Researcher: The target is the mobilisation protein MobC from Weeksellaceae, possibly just one domain of it. Its site is a helical surface, largely hydrophobic with some charged and polar residues, and the binder is a 64-residue minibinder with two helices.

Target: MFHICVIILVMDKTPDRIRIEIRIERERKKNWKKLCSERNVSLTSLIIDSVENRLMHDERRKILAFIEKQDNIFVKIETNINQIAKIANTNKSMSPNEITKFSEKLVEIEKLKIEQNKLFSMIHSLLSR

Starting binder: SEEKFEKLMPILEENLVLLMQIIDLKIFGEGVENKEETDKYLKDQFRETLKRFEKVVNEMRAEQ

The predicted pose of the binder on its target:
């Protein structure tokens, strides 16, 4: 059964802290107190950490989604570059020296992406925990 | 730690823009003035953003 939460902002003599009141089932309060005892934390800290940790999950998802989007864009760019190179090679519109220089540019770009991917892997592991 | 997550996104965006600029210069940069100097600058900035990113990630790992 859900509950009615009543939040009343009460200014006391400590201006940087505000009282919040909630109504919950007696059994739920007992469970929350048990969690506090197991973690050796106050109820206030447990509530703050739980609420703010949920918000941090949203930010973590945003970062991971951004990384995936950038990787997908890079794959499309690489595919298009390779298609252009195949056409140029098939039409024999590139000399062997031009092919070699183009290949060196692609290898250099790949090396930069590998450097980037090492860091993306680190943050992916951290944020996915 | 929330402040550190907020710092990561701009670094990622900057790093991506730099990589796209490097690719554009190397593949389609025919006739660009000071191409070699610009390429070096972009690579230096690209690697600098990776170092900044790694620093923030390492700080986040140390907090765990």
């Amino acid at each position: 059964m859900f509950h009615i939460c009543v939040i009343i902002l009460v200014m006391d003599k400590t201006p940087d802290r505000i009282r919040i009141e909630i109504r919950i089932e007696r059994e739920r309060k007992k469970n929350w107190k048990k969690l506090c005892s197991e973690r050796n934390v106050s109820l206030t800290s447990l509530i703050i950490d739980s609420v703010e940790n949920r918000l941090m999950h949203d930010e973590r998802r945003k970062i991971l989604a951004f990384i995936e989007k950038q990787d997908n864009i890079f794959v499309k760019i690489e595919t298009n570059i390779n298609q252009i190179a195949k056409i140029a090679n098939t039409n024999k519109s590139m000399s062997p020296n031009e092919i070699t220089k183009f290949s060196e540019k692609l290898v250099e770009i790949e090396k930069l992406k590998i450097e980037q991917n090492k860091l993306f892997s680190m943050i992916h592991s951290l944020l996915s925990r | 730690s929330e402040e550190k997550f907020e710092k990561l996104m701009p670094i990622l965006e900057e790093n991506l823009v730099l990589l796209m600029q490097i690719i554009d210069l190397k593949i389609f940069g025919e006739g660009v003035e000071n191409k070699e100097e610009t390429d070096k600058y972009l690579k230096d900035q690209f690697r600098e953003t990776l170092k900044r990113f790694e620093k923030v990630v390492n700080e986040m790992r140390a907090e765990q």

Modeller: Every structure and binding effect we discuss is computed, not measured. Each mutant is built on and compared with the incumbent, the best design so far.

Researcher: Binder S1 only grazes target M56. What does S1V do?

Modeller: Predicted affinity is lower. The mutant has no reliable modelled position, so contacts cannot explain why.

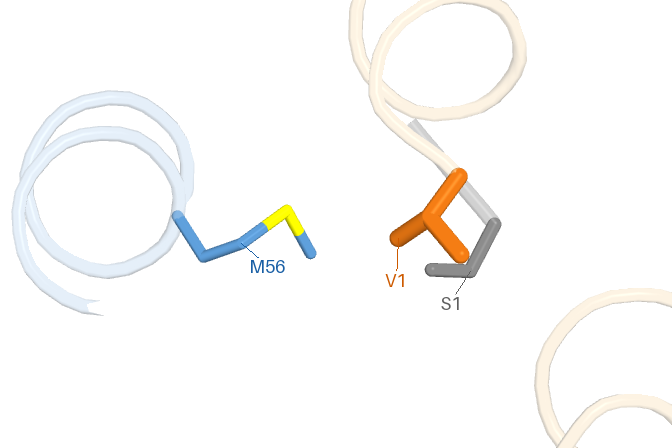
S1V near target M56, with the old side chain gray, the new one orange and target residues blue. These views use one predicted model apiece and draw its polar contacts as dashes; the text goes by what most predictions agree on, which may be fewer bonds.

Researcher: And F46L, where the second helix rests on target L112?

Modeller: It is predicted to bind more weakly. Its placement is uncertain, though leucine may cover that patch less fully than a ring.

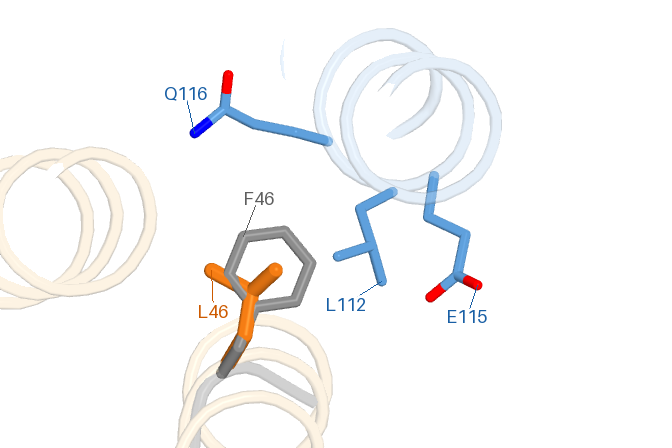
F46L overlaid on the incumbent's pose, with target L112, E115 and Q116.

Researcher: Binder N15 hydrogen-bonds to target Q116, and binder R61 lies against target L126. What about N15Q with R61E?

Modeller: The pair is computed to be unfavorable. No dependable structure emerges, and neither substitution can be singled out.

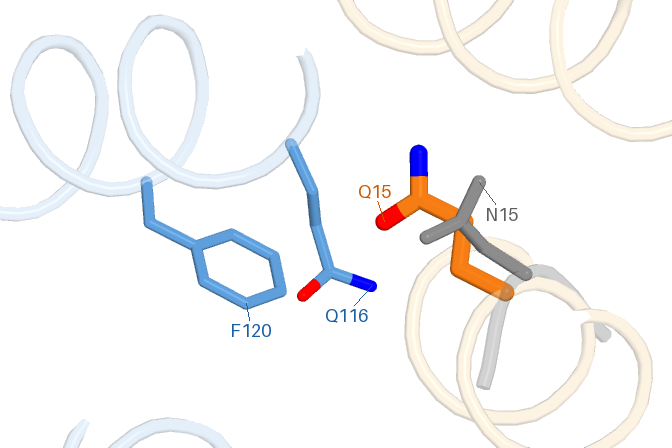
N15Q overlaid on the incumbent's pose, with target Q116 and F120.

Researcher: F5W with L12F? In the first helix, F5 contacts target M56, R60, I63 and L127, while L12 meets target F66 and F120.

Modeller: Predicted affinity falls. The larger rings may crowd the interface, but the geometry is unresolved.

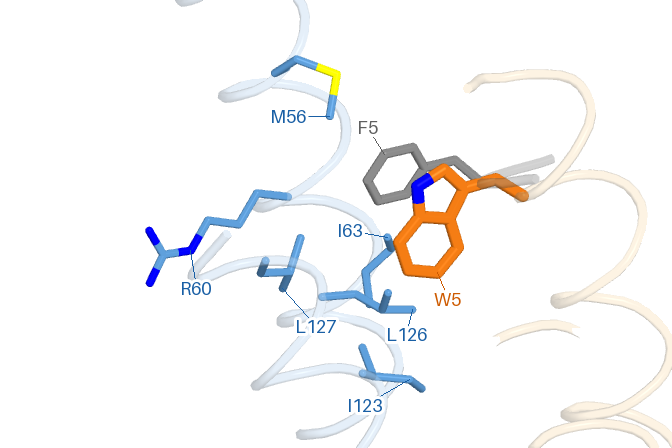
F5W with target M56, R60, I63, I123, L126 and L127.

Researcher: What about L12Y alone, at that contact with target F66 and F120?

Modeller: It is predicted to destabilize the complex. Without a trustworthy pose, I can only suggest that an aromatic ring is too bulky here.

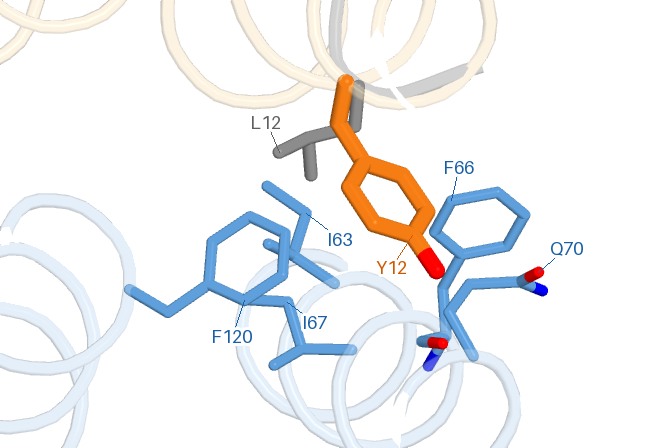
L12Y overlaid on the incumbent's pose, with target I63, F66, I67, Q70 and F120.

Researcher: Late in the first helix, I27 touches target F102 and I109. How does I27F fare?

Modeller: Predicted affinity is far higher, and this mutant becomes the incumbent. The ring sits against target I81, F102, K105 and L106, probably filling a mostly hydrophobic patch that isoleucine only partly covers.

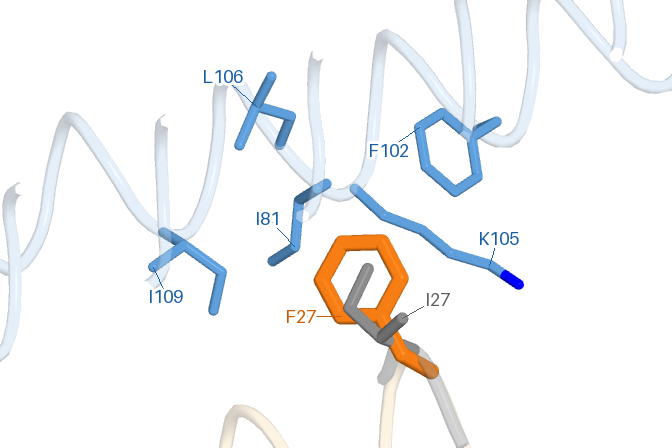
I27F with target I81, F102, K105, L106 and I109.

Researcher: E6P with L16F? Binder E6 has no lasting target contact, and L16 leans on target Q70.

Modeller: This mutant is predicted to bind much more tightly, so both substitutions carry forward. P6 makes no lasting contact either, while F16 reaches target F66, Q70 and I73. That broader packing is a plausible cause, but neither substitution is isolated.

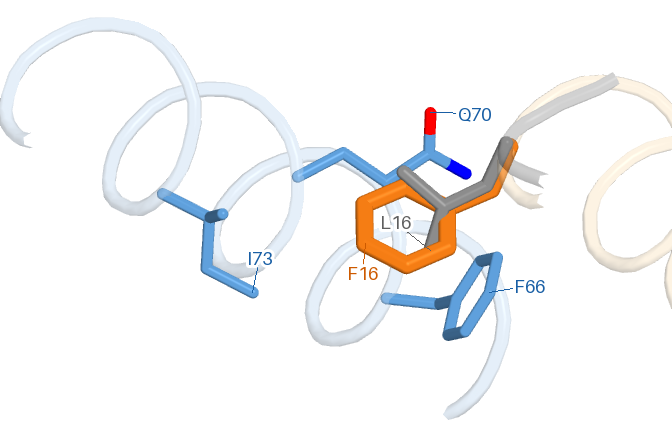
L16F with target F66, Q70 and I73.

Researcher: Binder F5 now contacts target M56, E59, I63 and L127. What does F5E do?

Modeller: Predicted affinity is about the same, and the incumbent stays. Glutamate only brushes target M56, while binder M60 gains contact with target I123. The ring may contribute less than its contacts suggest.

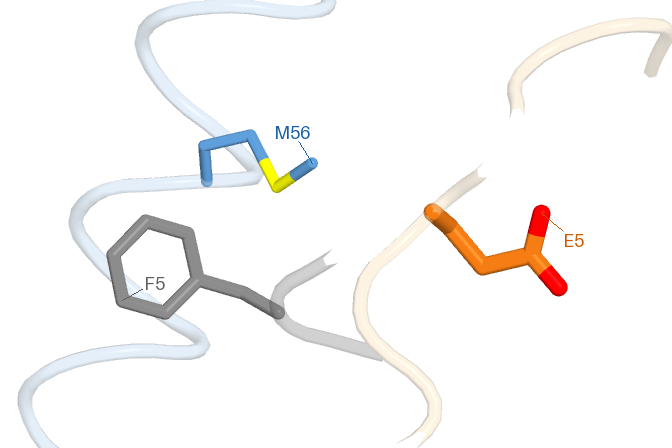
F5E near target M56, with the old binder overlaid on the new pose.

Researcher: And F5D at that same spot, with I23M? Binder I23 sits against target F74, I77 and I109.

Modeller: Predicted affinity falls sharply. D5 skims target E59, M23 keeps the same neighbors, and binder F27 loses target I109. Methionine may fit less snugly, or aspartate may weaken the helix; this mutant cannot separate the two.

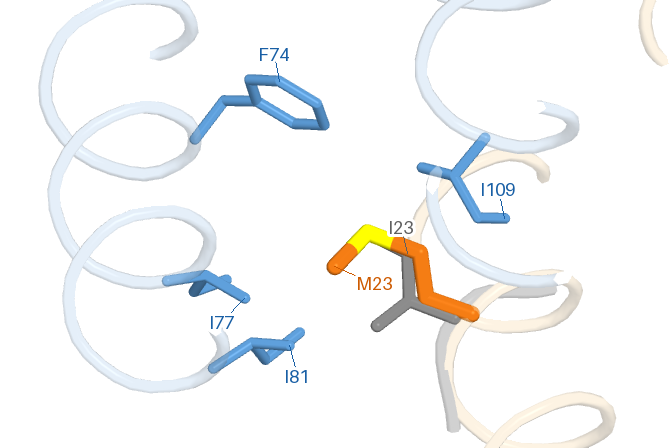
I23M with target F74, I77, I81 and I109.

Researcher: M60L, where the end of the second helix meets target L126?

Modeller: It is computed to be neutral and is not kept. Leucine makes the same contact, so either hydrophobic side chain seems adequate.

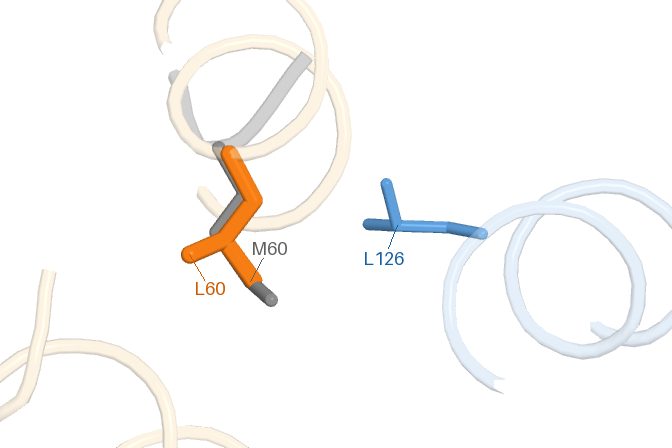
M60L with target L126.

Researcher: Binder E54 lies against target L119. What about E54V?

Modeller: Predicted affinity is lower. Valine still touches target L119, while binder F53 loses target F120. The contacts offer no clear cause, though valine's poor suitability for helices may matter.

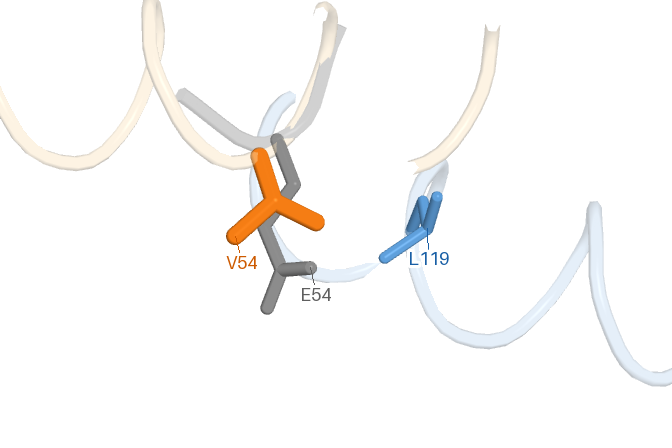
E54V with target L119.

Researcher: E2L with N58K? Binder E2 grazes target N53 and M56, and binder N58 grazes target M122.

Modeller: Predicted affinity hardly moves, so neither is kept. L2 settles against target L55 and M56, and K58 has no persistent partner. Binder F53 again loses target F120. Extra packing at this edge seems to add little.

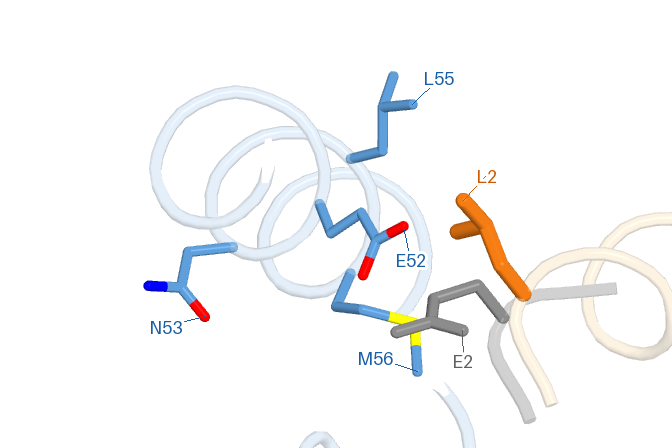
E2L with target E52, N53, L55 and M56.

Researcher: In the first helix, L19 rests on target L112. How does L19A fare?

Modeller: It is predicted to destabilize the complex severely. Alanine scarcely reaches target F74 and L112. Binder K26 also loses its backbone hydrogen bond with target K105, its salt bridge to E108 and its packing against I109. Binder M20 and F46 gain contacts, apparently without compensating. Leucine probably both fills space and holds the neighboring interface in register.

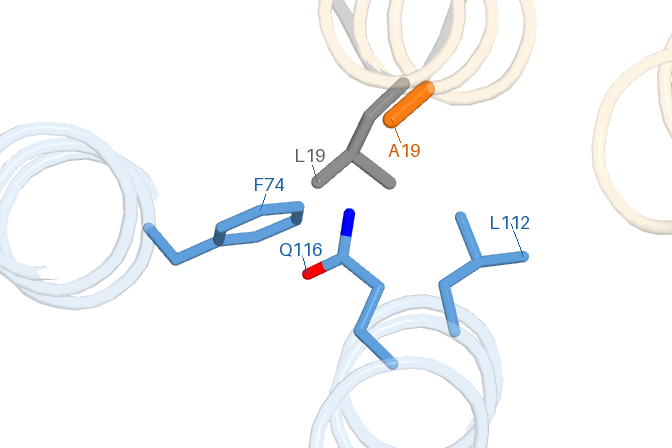
L19A with target F74, L112 and Q116.

Researcher: And F27V? The ring currently touches target I81, F102, K105, L106 and I109.

Modeller: That mutant is predicted to bind more weakly. Valine makes only glancing contact with target I81 and I109, consistent with this patch favoring a large side chain.

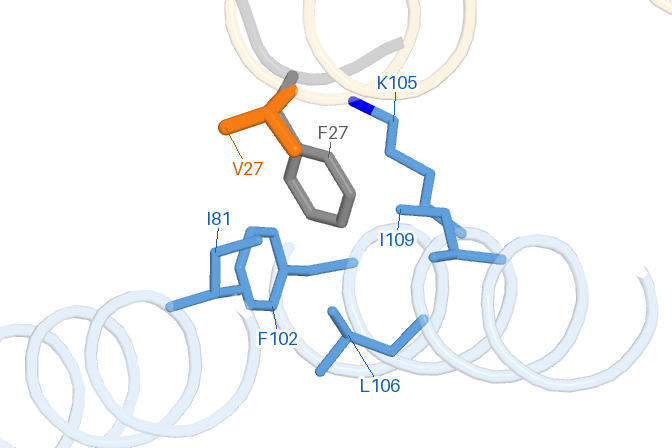
F27V with target I81, F102, K105, L106 and I109.

Researcher: E2F with K43S? Binder E2 brushes target N53 and M56, and binder K43 forms a salt bridge with target E108.

Modeller: Predicted affinity is essentially unchanged, and the incumbent stays. F2 lies against target E52 and L55, while S43 loses the bridge. Both effects may be small, or they may cancel.

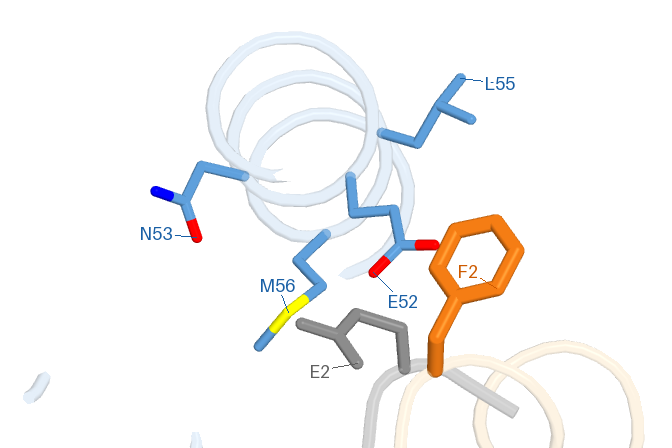
E2F with target E52, N53, L55 and M56.

Researcher: In the second helix, F53 contacts target L119, F120 and I123. What does F53A do?

Modeller: Predicted affinity rises, making this the incumbent. Alanine keeps target L119. Binder L12 shifts from target F120 to I123, and binder E54 from target L119 to M122. Removing the ring may let the helices settle more comfortably, though the contacts alone do not establish that.

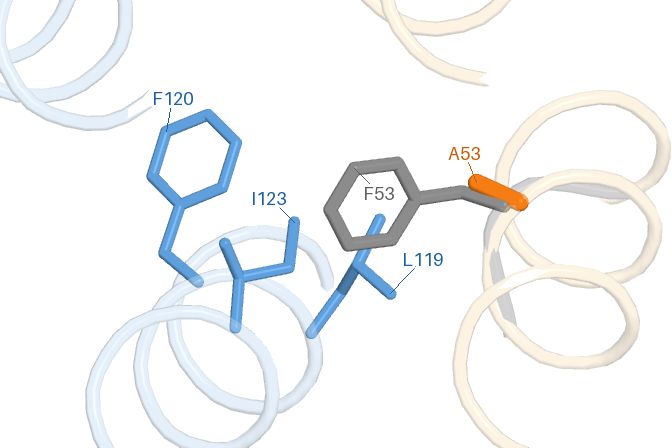
F53A with target L119, F120 and I123.

Researcher: What about F5E in this background, where F5 touches target M56, E59, R60, I63 and L127?

Modeller: Predicted affinity stays level, so F5 remains. Glutamate holds no steady contact, again suggesting that the ring's packing is dispensable.

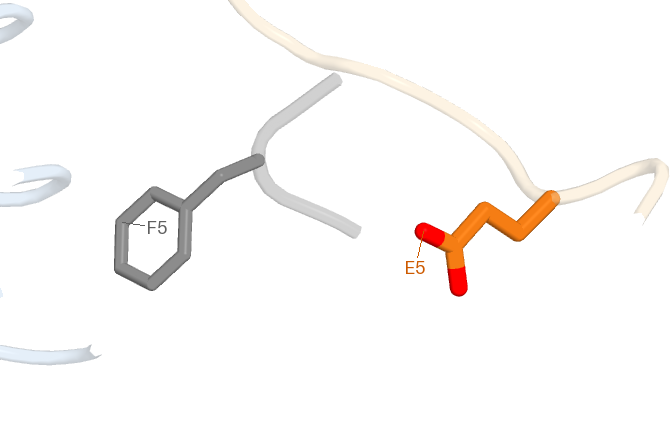
F5E with the old binder overlaid on the new pose and no target residue near enough to draw.

Researcher: Which design ranks best overall?

Modeller: The one carrying E6P, L16F, I27F and F53A. It is predicted to bind far more tightly than the start, with a confidently modelled interface.

Its sequence: SEEKFPKLMPILEENFVLLMQIIDLKFFGEGVENKEETDKYLKDQFRETLKRAEKVVNEMRAEQ

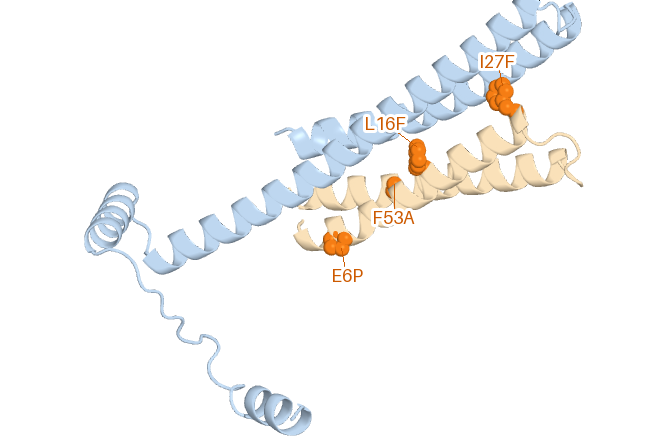
The final complex, with the target pale blue, the binder pale orange and side chains that differ from the start as orange spheres.

Researcher: So what does this target want from a binder?

Modeller: The predictions favor hydrophobic coverage from the binder's first helix, most clearly phenylalanine at 27, against the patch around target F102, and leucine at 19, against target L112. Phenylalanine at 16 is favored too, though only seen together with E6P. On the second helix, they prefer phenylalanine to leucine at 46, but small alanine to phenylalanine at 53.

The best design also keeps polar links from binder N15 to target Q116, binder K26 and K43 to target E108, and binder R47 to target E115, although their individual worth is unknown.

The predictions argue against shrinking binder positions 19 or 27, tyrosine at 12, and valine at 1 or 54. F5W with L12F, N15Q with R61E, and especially F5D with I23M are disfavored as pairs. Position 5 tolerates glutamate and 60 tolerates leucine, while mutants with added packing at 2 show no gain. Touching more of the target improves predicted affinity only in some places.